Designing a minibinder for a LexA family regulator

How can a small protein cover exposed hydrophobic side chains while also satisfying the charges and backbone groups scattered among them? That is the problem at this site on a LexA family transcriptional regulator from Enterobacterales: burying nonpolar surface is favorable, but a polar group stripped of water needs a new partner.

The target sequence is: MKTMHELIGERIKSLREAKGLSQVQLAKLCGWAAPSRLGNYELGTRKVSADDAVVLGSALGVSPAKIMFGDEADSVFKQYEYPLFAYVQAGPFSEVGSYTASDAKAWVATTKKASEKAFWLEVKGHSMTAPQGVRPSFPEGMLILIDPAEPVETGDFCVASANGDSEATFKKYELDGGVSYLVPLNPAYRILDCDHSIRIIGKVVKAQWPEETFA

The starting minibinder, 73 residues long, is: EKIVYILDASYEGKDYEIRIDYDPDEDTLTMRLYYNGKLLGERTVNKSTIKGMTPRDIAAYLLYAYLQKEEEQ

The predicted pose of the binder on its target:
């Protein structure tokens, strides 16, 4: 049975040979003075550190996750894509619950598994920006994943359609004394009573910044 | 104010959570690995150290470093 480092070494060799690089050439691209270092990595006699895997990934033009986990990387960090929709804050409106795949501005990946009806929205405005130091907080630009198949309970975050289904709003759902409320995390904004004109579209099951935030 | 990114990973039957906190004032990232709510590993780096890495790459980096450490013990 091969060790993890023997598998990593075979992977490095395979990737190097696919690019037509010698061990000397790859070592040079990695900034390593001794080609024997790379030879030992490929044999599995020298362990590849996480830092070295990053350097190798850059030199070989592959994700460091591919170096470290190989084909298994896709199952370890399994990703699901959901459509990103725009929602109208003013003017002509679209019904949020009737979005189709052709309406998507983009498809955004996450490790959160949700239903087929799940979709992303970008947080607009500051009503869900909590006071400094208070968690959770959903500042403008954050992506929220809405799953219409999930029930909404007190304490959950949700998107609701209000005022005859013409606008969507993102709030915390609270049930108190038999009355439902849509509660902003920003205390500068008003709590909305859930009456007959407000319909819950879905539960917010994930929030994440766009990946480019970290680039 | 810190920017948070959370990922899930599943390896050898275990479900891990990776939390990435970026502090734009200090330009640092703190990466934390959790299993069943317990912190298993933590690393803080300057953003330049992980330049060009996606959140998936960062999560893989942290999980792999943890797994190597476990193998050595």
């Amino acid at each position: 049975m091969k060790t993890m480092h023997e598998l990593i070494g075979e992977r490095i060799k395979s990737l190097r040979e696919a690019k037509g690089l010698s061990q000397v050439q790859l070592a040079k691209l990695c900034g390593w003075a001794a080609p024997s270092r790379l030879g030992n990595y490929e044999l599995g006699t020298r362990k590849v550190s996480a830092d070295d895997a990053v350097v190798l990934g850059s030199a070989l033009g592959v994700s460091p996750a591919k170096i470290m986990f190989g084909d298994e990387a896709d199952s370890v960090f399994k990703q699901y894509e959901y459509p990103l929709f725009a929602y109208v804050q003013a003017g002509p409106f679209s019904e949020v619950g009737s979005y189709t795949a052709s309406d998507a501005k983009a498809w955004v990946a996450t490790t959160k598994k949700a239903s087929e009806k799940a979709f992303w929205l970008e947080v607009k405005g500051h009503s869900m920006t909590a006071p400094q130091g208070v968690r959770p907080s959903f500042p403008e630009g954050m992506l929220i994943l809405i799953d219409p198949a999930e029930p909404v309970e007190t304490g959950d975050f949700c998107v609701a359609s209000a005022n005859g289904d013409s606008e969507a709003t993102f709030k915390k759902y609270e049930l108190d004394g038999g009355v439902s409320y849509l509660v902003p995390l920003n205390p500068a904004y008003r709590i909305l009573d859930c009456d007959h004109s407000i319909r819950i579209i879905g539960k917010v099951v994930k929030a994440q910044w766009p990946e480019e935030t970290f680039a | 104010e810190k920017i948070v990114y959370i990922l899930d990973a599943s390896y050898e039957g275990k479900d891990y959570e990776i939390r990435i906190d970026y502090d734009p004032d200090e330009d640092t990232l703190t990466m934390r690995l959790y299993y069943n709510g317990k912190l298993l590993g933590e690393r803080t780096v300057n953003k330049s150290t992980i330049k060009g890495m996606t959140p998936r790459d960062i999560a893989a980096y942290l999980l792999y470093a943890y797994l190597q450490k476990e193998e050595e013990q």

All structures and changes in binding described here come from computation, and none has been measured. Each candidate is made from, and compared with, the best design so far, called the baseline. Residues belong to the binder unless identified as the target's.

1. What comes of A9G and S10A in the first strand, where A9 touches target F77 and S10 shares a backbone hydrogen bond with target V76? The pair is predicted to impair binding and is dropped. A10 keeps the bond, but G9 only grazes the target, and A60 also loses target F77. Glycine's missing methyl group and extra flexibility may loosen this patch.

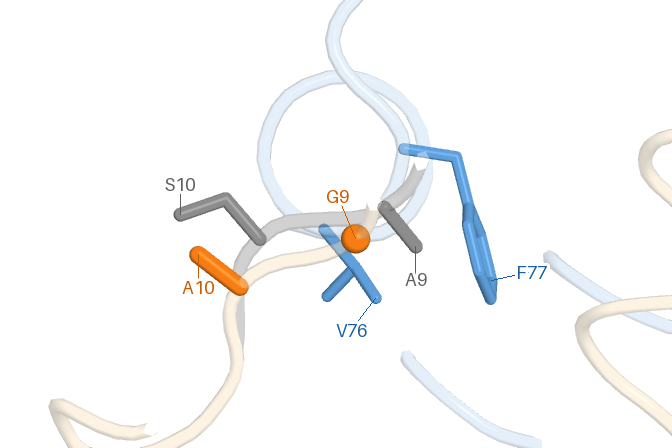
A9G and S10A beside target V76 and F77, with old side chains gray, new ones orange and target residues blue. In every panel, a dashed line is a polar contact in that particular model; the text counts only contacts that most of the models share.

2. How do I20K, A59F and Y64F fare, when I20 contacts target F214, A59 meets target F77, and Y64 nestles among target M4, I8, M68 and F69 while hydrogen bonding to the target V48 backbone? This candidate is far inferior by the score, so the baseline stays. The pose shifts, K20 finds no lasting partner, and F59 still meets target F77. F64 retains most of its packing but has no hydroxyl for the bond. That loss and the replacement of a hydrophobic contact by a charge are both plausible costs.

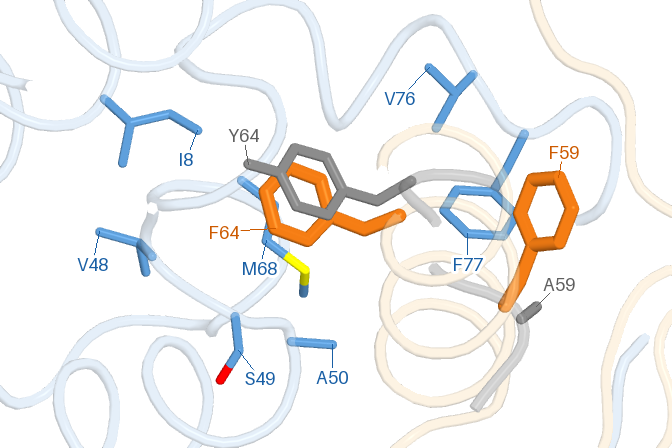
Y64F and A59F, with target I8, V48, M68 and F77.

3. What about I3R, S10D and T49F, where I3 lies against target W209 and T213, S10 pairs with target V76, and loop residue T49 has no stable contact? Together they are predicted to improve binding, and they enter the baseline. R3 and D10 preserve the old contacts, while F49 just brushes target D51. Elsewhere, K47 and I50 gain target A215, and L63 reaches target F77. The benefit may lie in these indirect adjustments, though no single mutation can be credited.

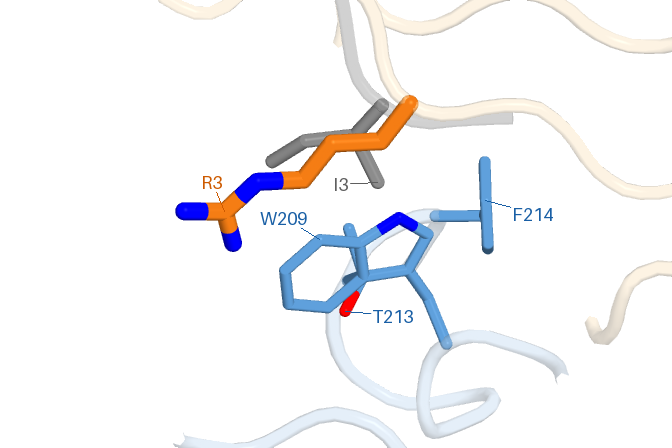
I3R near target W209, T213 and F214.

4. E1 skims target Q132, Y5 in the first strand rests against target Q208 and F214, and P55 in the helix meets target E211 and F214, so what follows from E1A, Y5E and P55V? The result is inferior by the score and is set aside. A1 has no steady partner, E5 and V55 make only glancing contacts, and Y22 also loses target F214. Thinner cover over that aromatic ring is a likely cause.

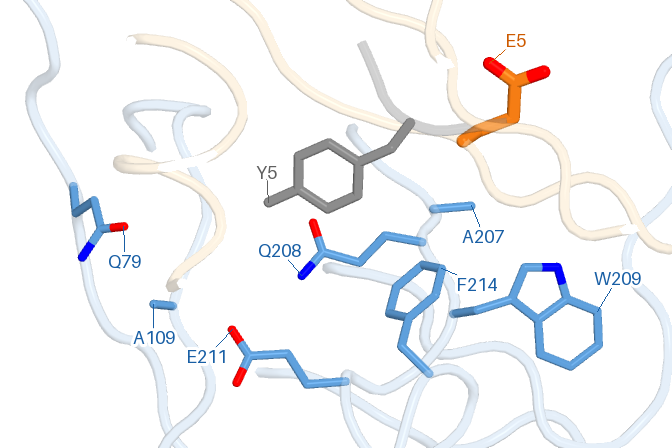
Y5E with target A207, Q208, W209 and F214.

5. What happens with Y5N and Y11F, given that Y5 contacts target Q208 and F214 and Y11 contacts target F69 and V76? These mutations are predicted to impair binding and are not kept. In a shifted pose, N5 meets target W209, F11 has no lasting contact, and D10 loses its backbone bond to target V76. Removing the large ring at position 5 may unsettle the whole strand.

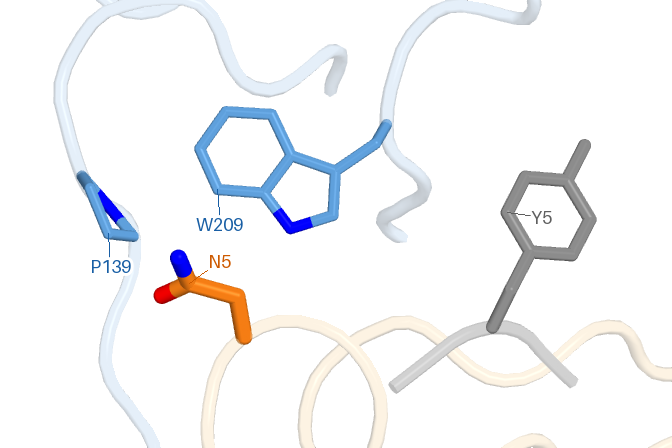
Y5N near target P139 and W209, with the old binder overlaid on the new pose.

6. Where do R43K, Y61R and A65Y lead, when R43 forms a salt bridge with target D51, Y61 hydrogen bonds to it and covers target A50 and V54, and A65 grazes target A50? By the score the candidate is inferior, leaving the baseline unchanged. R61 takes over the salt bridge but loses target V54, while K43 and Y65 hold no stable contacts. One relocated ion pair probably cannot replace two polar partners and tyrosine's broad face.

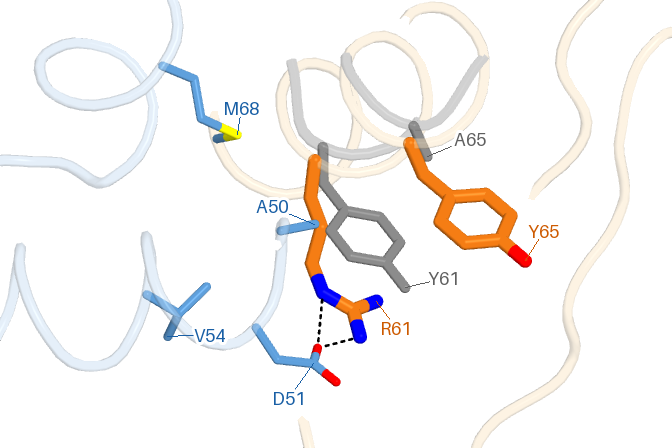
Y61R and A65Y beside target A50, D51 and V54.

7. What is the effect of Y5T, Y11F and K47R, where Y5 touches target Q208 and F214, Y11 touches target F69 and V76, and loop residue K47 bonds to the backbone of target T213 and A215? The combination is predicted to impair binding and is discarded. F11 keeps both neighbors, T5 retains only target F214, and R47 bonds to the target F214 backbone instead. Reduced packing at position 5 and a poorer fit to the target's tail could each contribute.

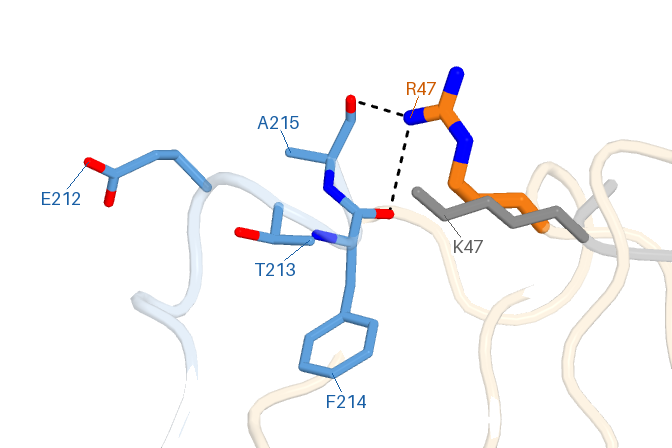
K47R alongside target T213, F214 and A215.

8. In the helix, D57 hydrogen bonds to target S63 and touches target P64, while I58 lightly brushes target F214, so what do D57F and I58V do? They are predicted to impair binding greatly, and the baseline stands. F57 spreads over target V54, P64 and M68, but the hydrogen bond disappears, as does the bridge from R43 to target D51. V58 has no regular partner. The added hydrophobic contact apparently fails to repay the polar losses.

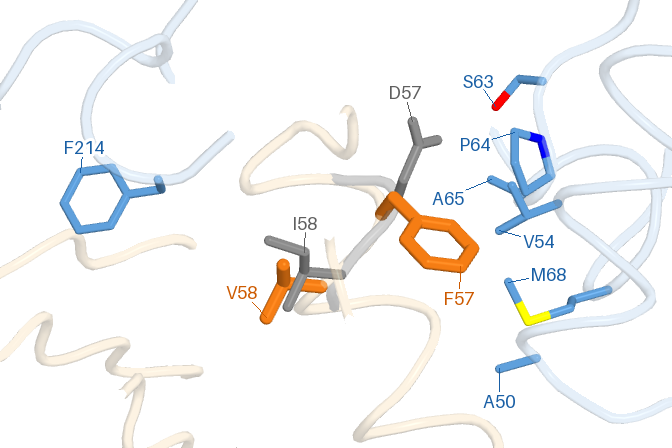
D57F and I58V with target V54, S63, P64, M68 and F214.

9. How does the design respond to R3E and A9V, with R3 lying along target W209 and T213 and A9 against target F77? It is inferior by the score, and neither mutation is retained. E3 holds only target W209. V9 still touches target F77, but neighboring D10 loses its backbone bond. Valine may crowd the strand pairing, and glutamate may suit the target's acidic tail poorly.

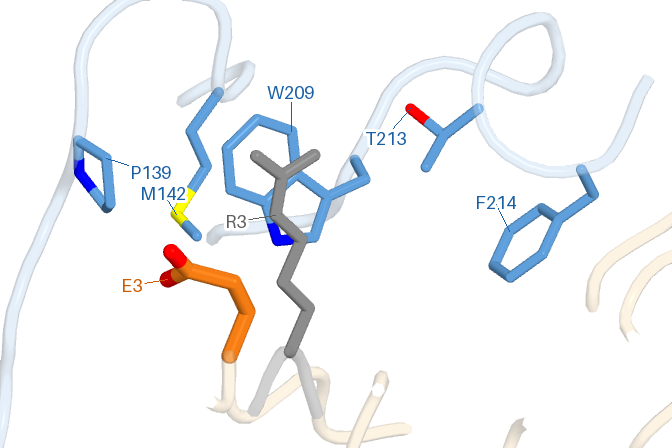
R3E near target W209, T213 and F214.

10. R56 forms a salt bridge with target D74 and touches target F77, and Q68 bonds to the target V48 backbone, so what results from R56E and Q68R? This pair is predicted to impair binding and goes no further. R68 keeps the bond and adds contact with target K47, while E56 keeps target F77 but loses the bridge. Both mutations put like charges near each other, which probably adds to the cost.

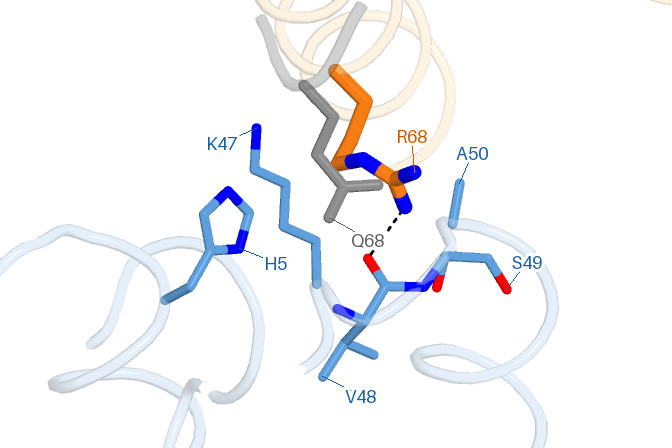
Q68R beside target H5, K47 and V48.

11. And what of Q68N and E72D, which shorten the helix residue bonded to target V48 and a loop residue with no steady partner? This candidate is superior by the score and becomes the baseline. N68 keeps the bond to target V48, adds one to target H5, and bonds through its own backbone to target K47. F49 also settles against target D51 and V54, and I58 against target F214. Since D72 remains free, the richer network around N68 is the likelier explanation, although the two are not tested apart.

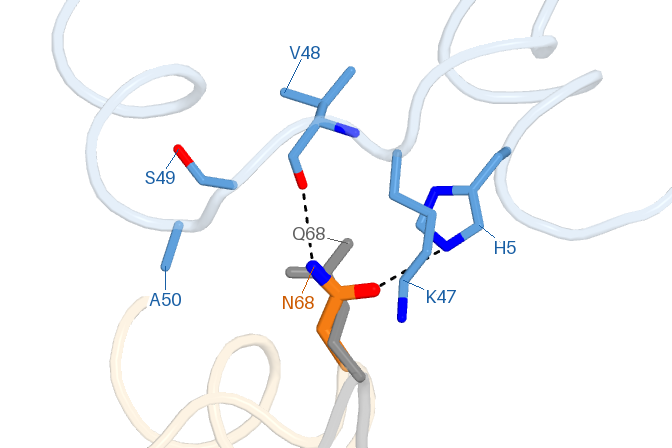
Q68N with target H5, K47 and V48.

12. What do K47L, F49N and D57L bring, when K47 bonds to the target's tail, F49 covers target D51 and V54, and D57 bonds to target S63? The candidate is far inferior by the score and is dropped. The pose moves, L47 and N49 lack stable contacts, and L57 keeps only target P64. R3 also loses target W209 and T213. Removing several anchors at once may let the binder slide.

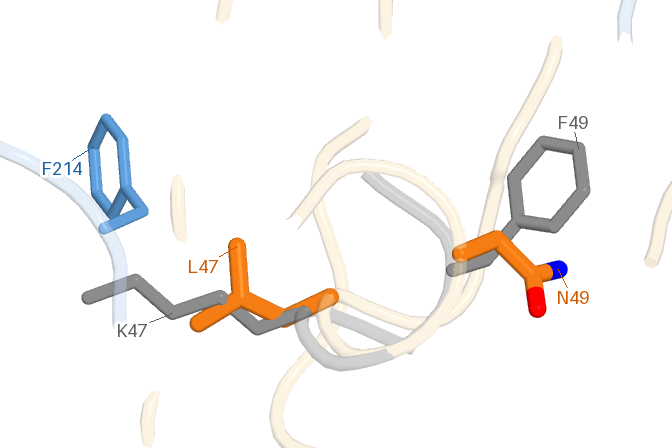
K47L and F49N with target F214, the old binder superimposed on the new pose.

13. How do R3I, Y64W and N68T turn out, where R3 touches target W209 and T213, Y64 occupies the hydrophobic patch by target V48, and N68 bonds to target H5, K47 and V48? They are predicted to impair binding severely, so the baseline remains. I3 keeps the same neighbors, and W64 still bonds to the target V48 backbone, though it no longer packs against target H5 or V48. T68 merely grazes target H5. Loss of the asparagine network is a likely cause, perhaps compounded by tryptophan's bulk.

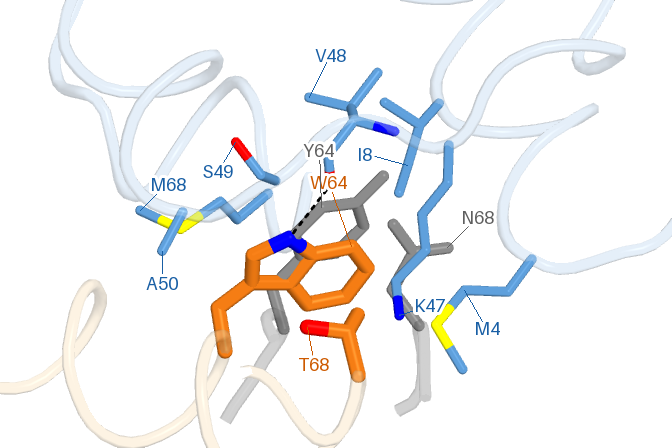
Y64W and N68T among target M4, I8, K47, V48 and M68.

14. What happens with N36G, in a loop with no steady target contact, and P55Q, where proline meets target E211 and F214? The outcome is inferior by the score, and both are left behind. G36 stays free, Q55 scarcely reaches target E211, and K47 and I50 lose their packing against target A215. Proline's compact ring may help seat the target's tail, though a more flexible loop could also matter.

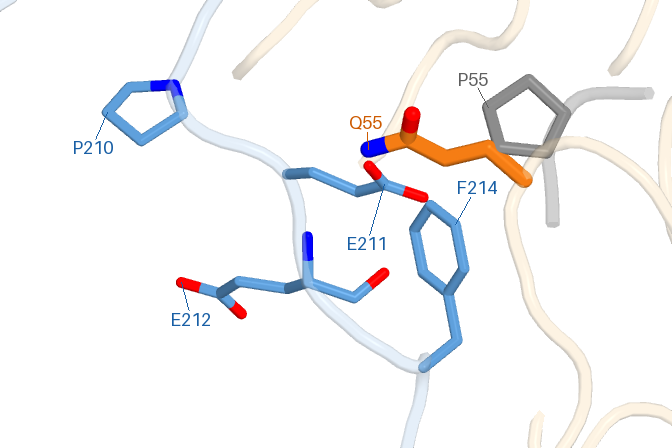
P55Q near target P210, E211 and F214.

15. What if P55Q comes with Y11F, changing both the proline beside target E211 and F214 and the tyrosine against target F69 and V76? This pairing is predicted to impair binding and is not adopted. F11 keeps its contacts, and Q55 hydrogen bonds to target E211, but both position 55 and L29 lose target F214. The new bond seems not to make up for the lost packing.

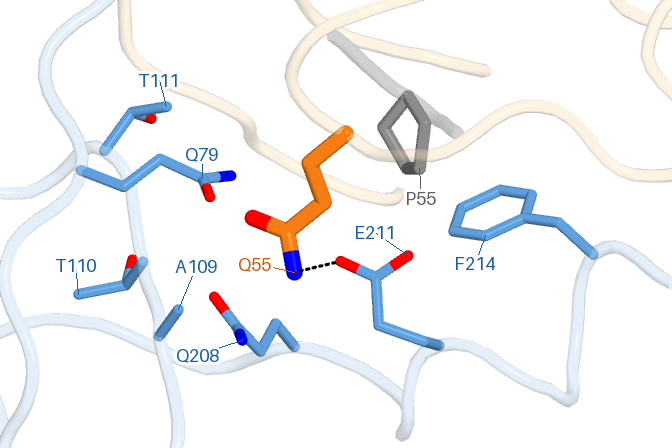
P55Q with target Q208, E211 and F214.

The best design overall is candidate 11, which carries I3R, S10D, T49F, Q68N and E72D. It is superior to the start by the score, and its interface is predicted with confidence.

Its sequence is: EKRVYILDADYEGKDYEIRIDYDPDEDTLTMRLYYNGKLLGERTVNKSFIKGMTPRDIAAYLLYAYLNKEEDQ

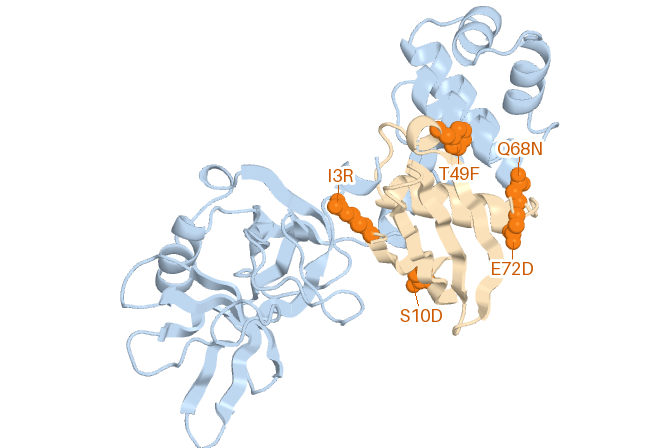
The final complex, with the target pale blue, the binder pale orange and side chains that differ from the start as orange spheres.

What, then, does this target want from a binder? Because the mutations come in groups, the preferences at single positions are inferences. The predictions favor hydrophobic cover for target F214 from Y5, I20, Y22, L29 and P55, and for target F69 and F77 from A9, Y11, A60 and L63. They favor a ring at position 5, proline at 55 and alanine at 9, whereas position 10 bonds through its backbone and can do so with different side chains.

The predictions also favor polar partners around that packing: tyrosines at 61 and 64 that both pack and hydrogen bond, R43 and R56 opposite target D51 and D74, D57 at target S63, K47 at the target's tail, and a short amide at 68. They disfavor trading these polar groups for purely hydrophobic ones, reversing the charge at 56, or uncovering target F214.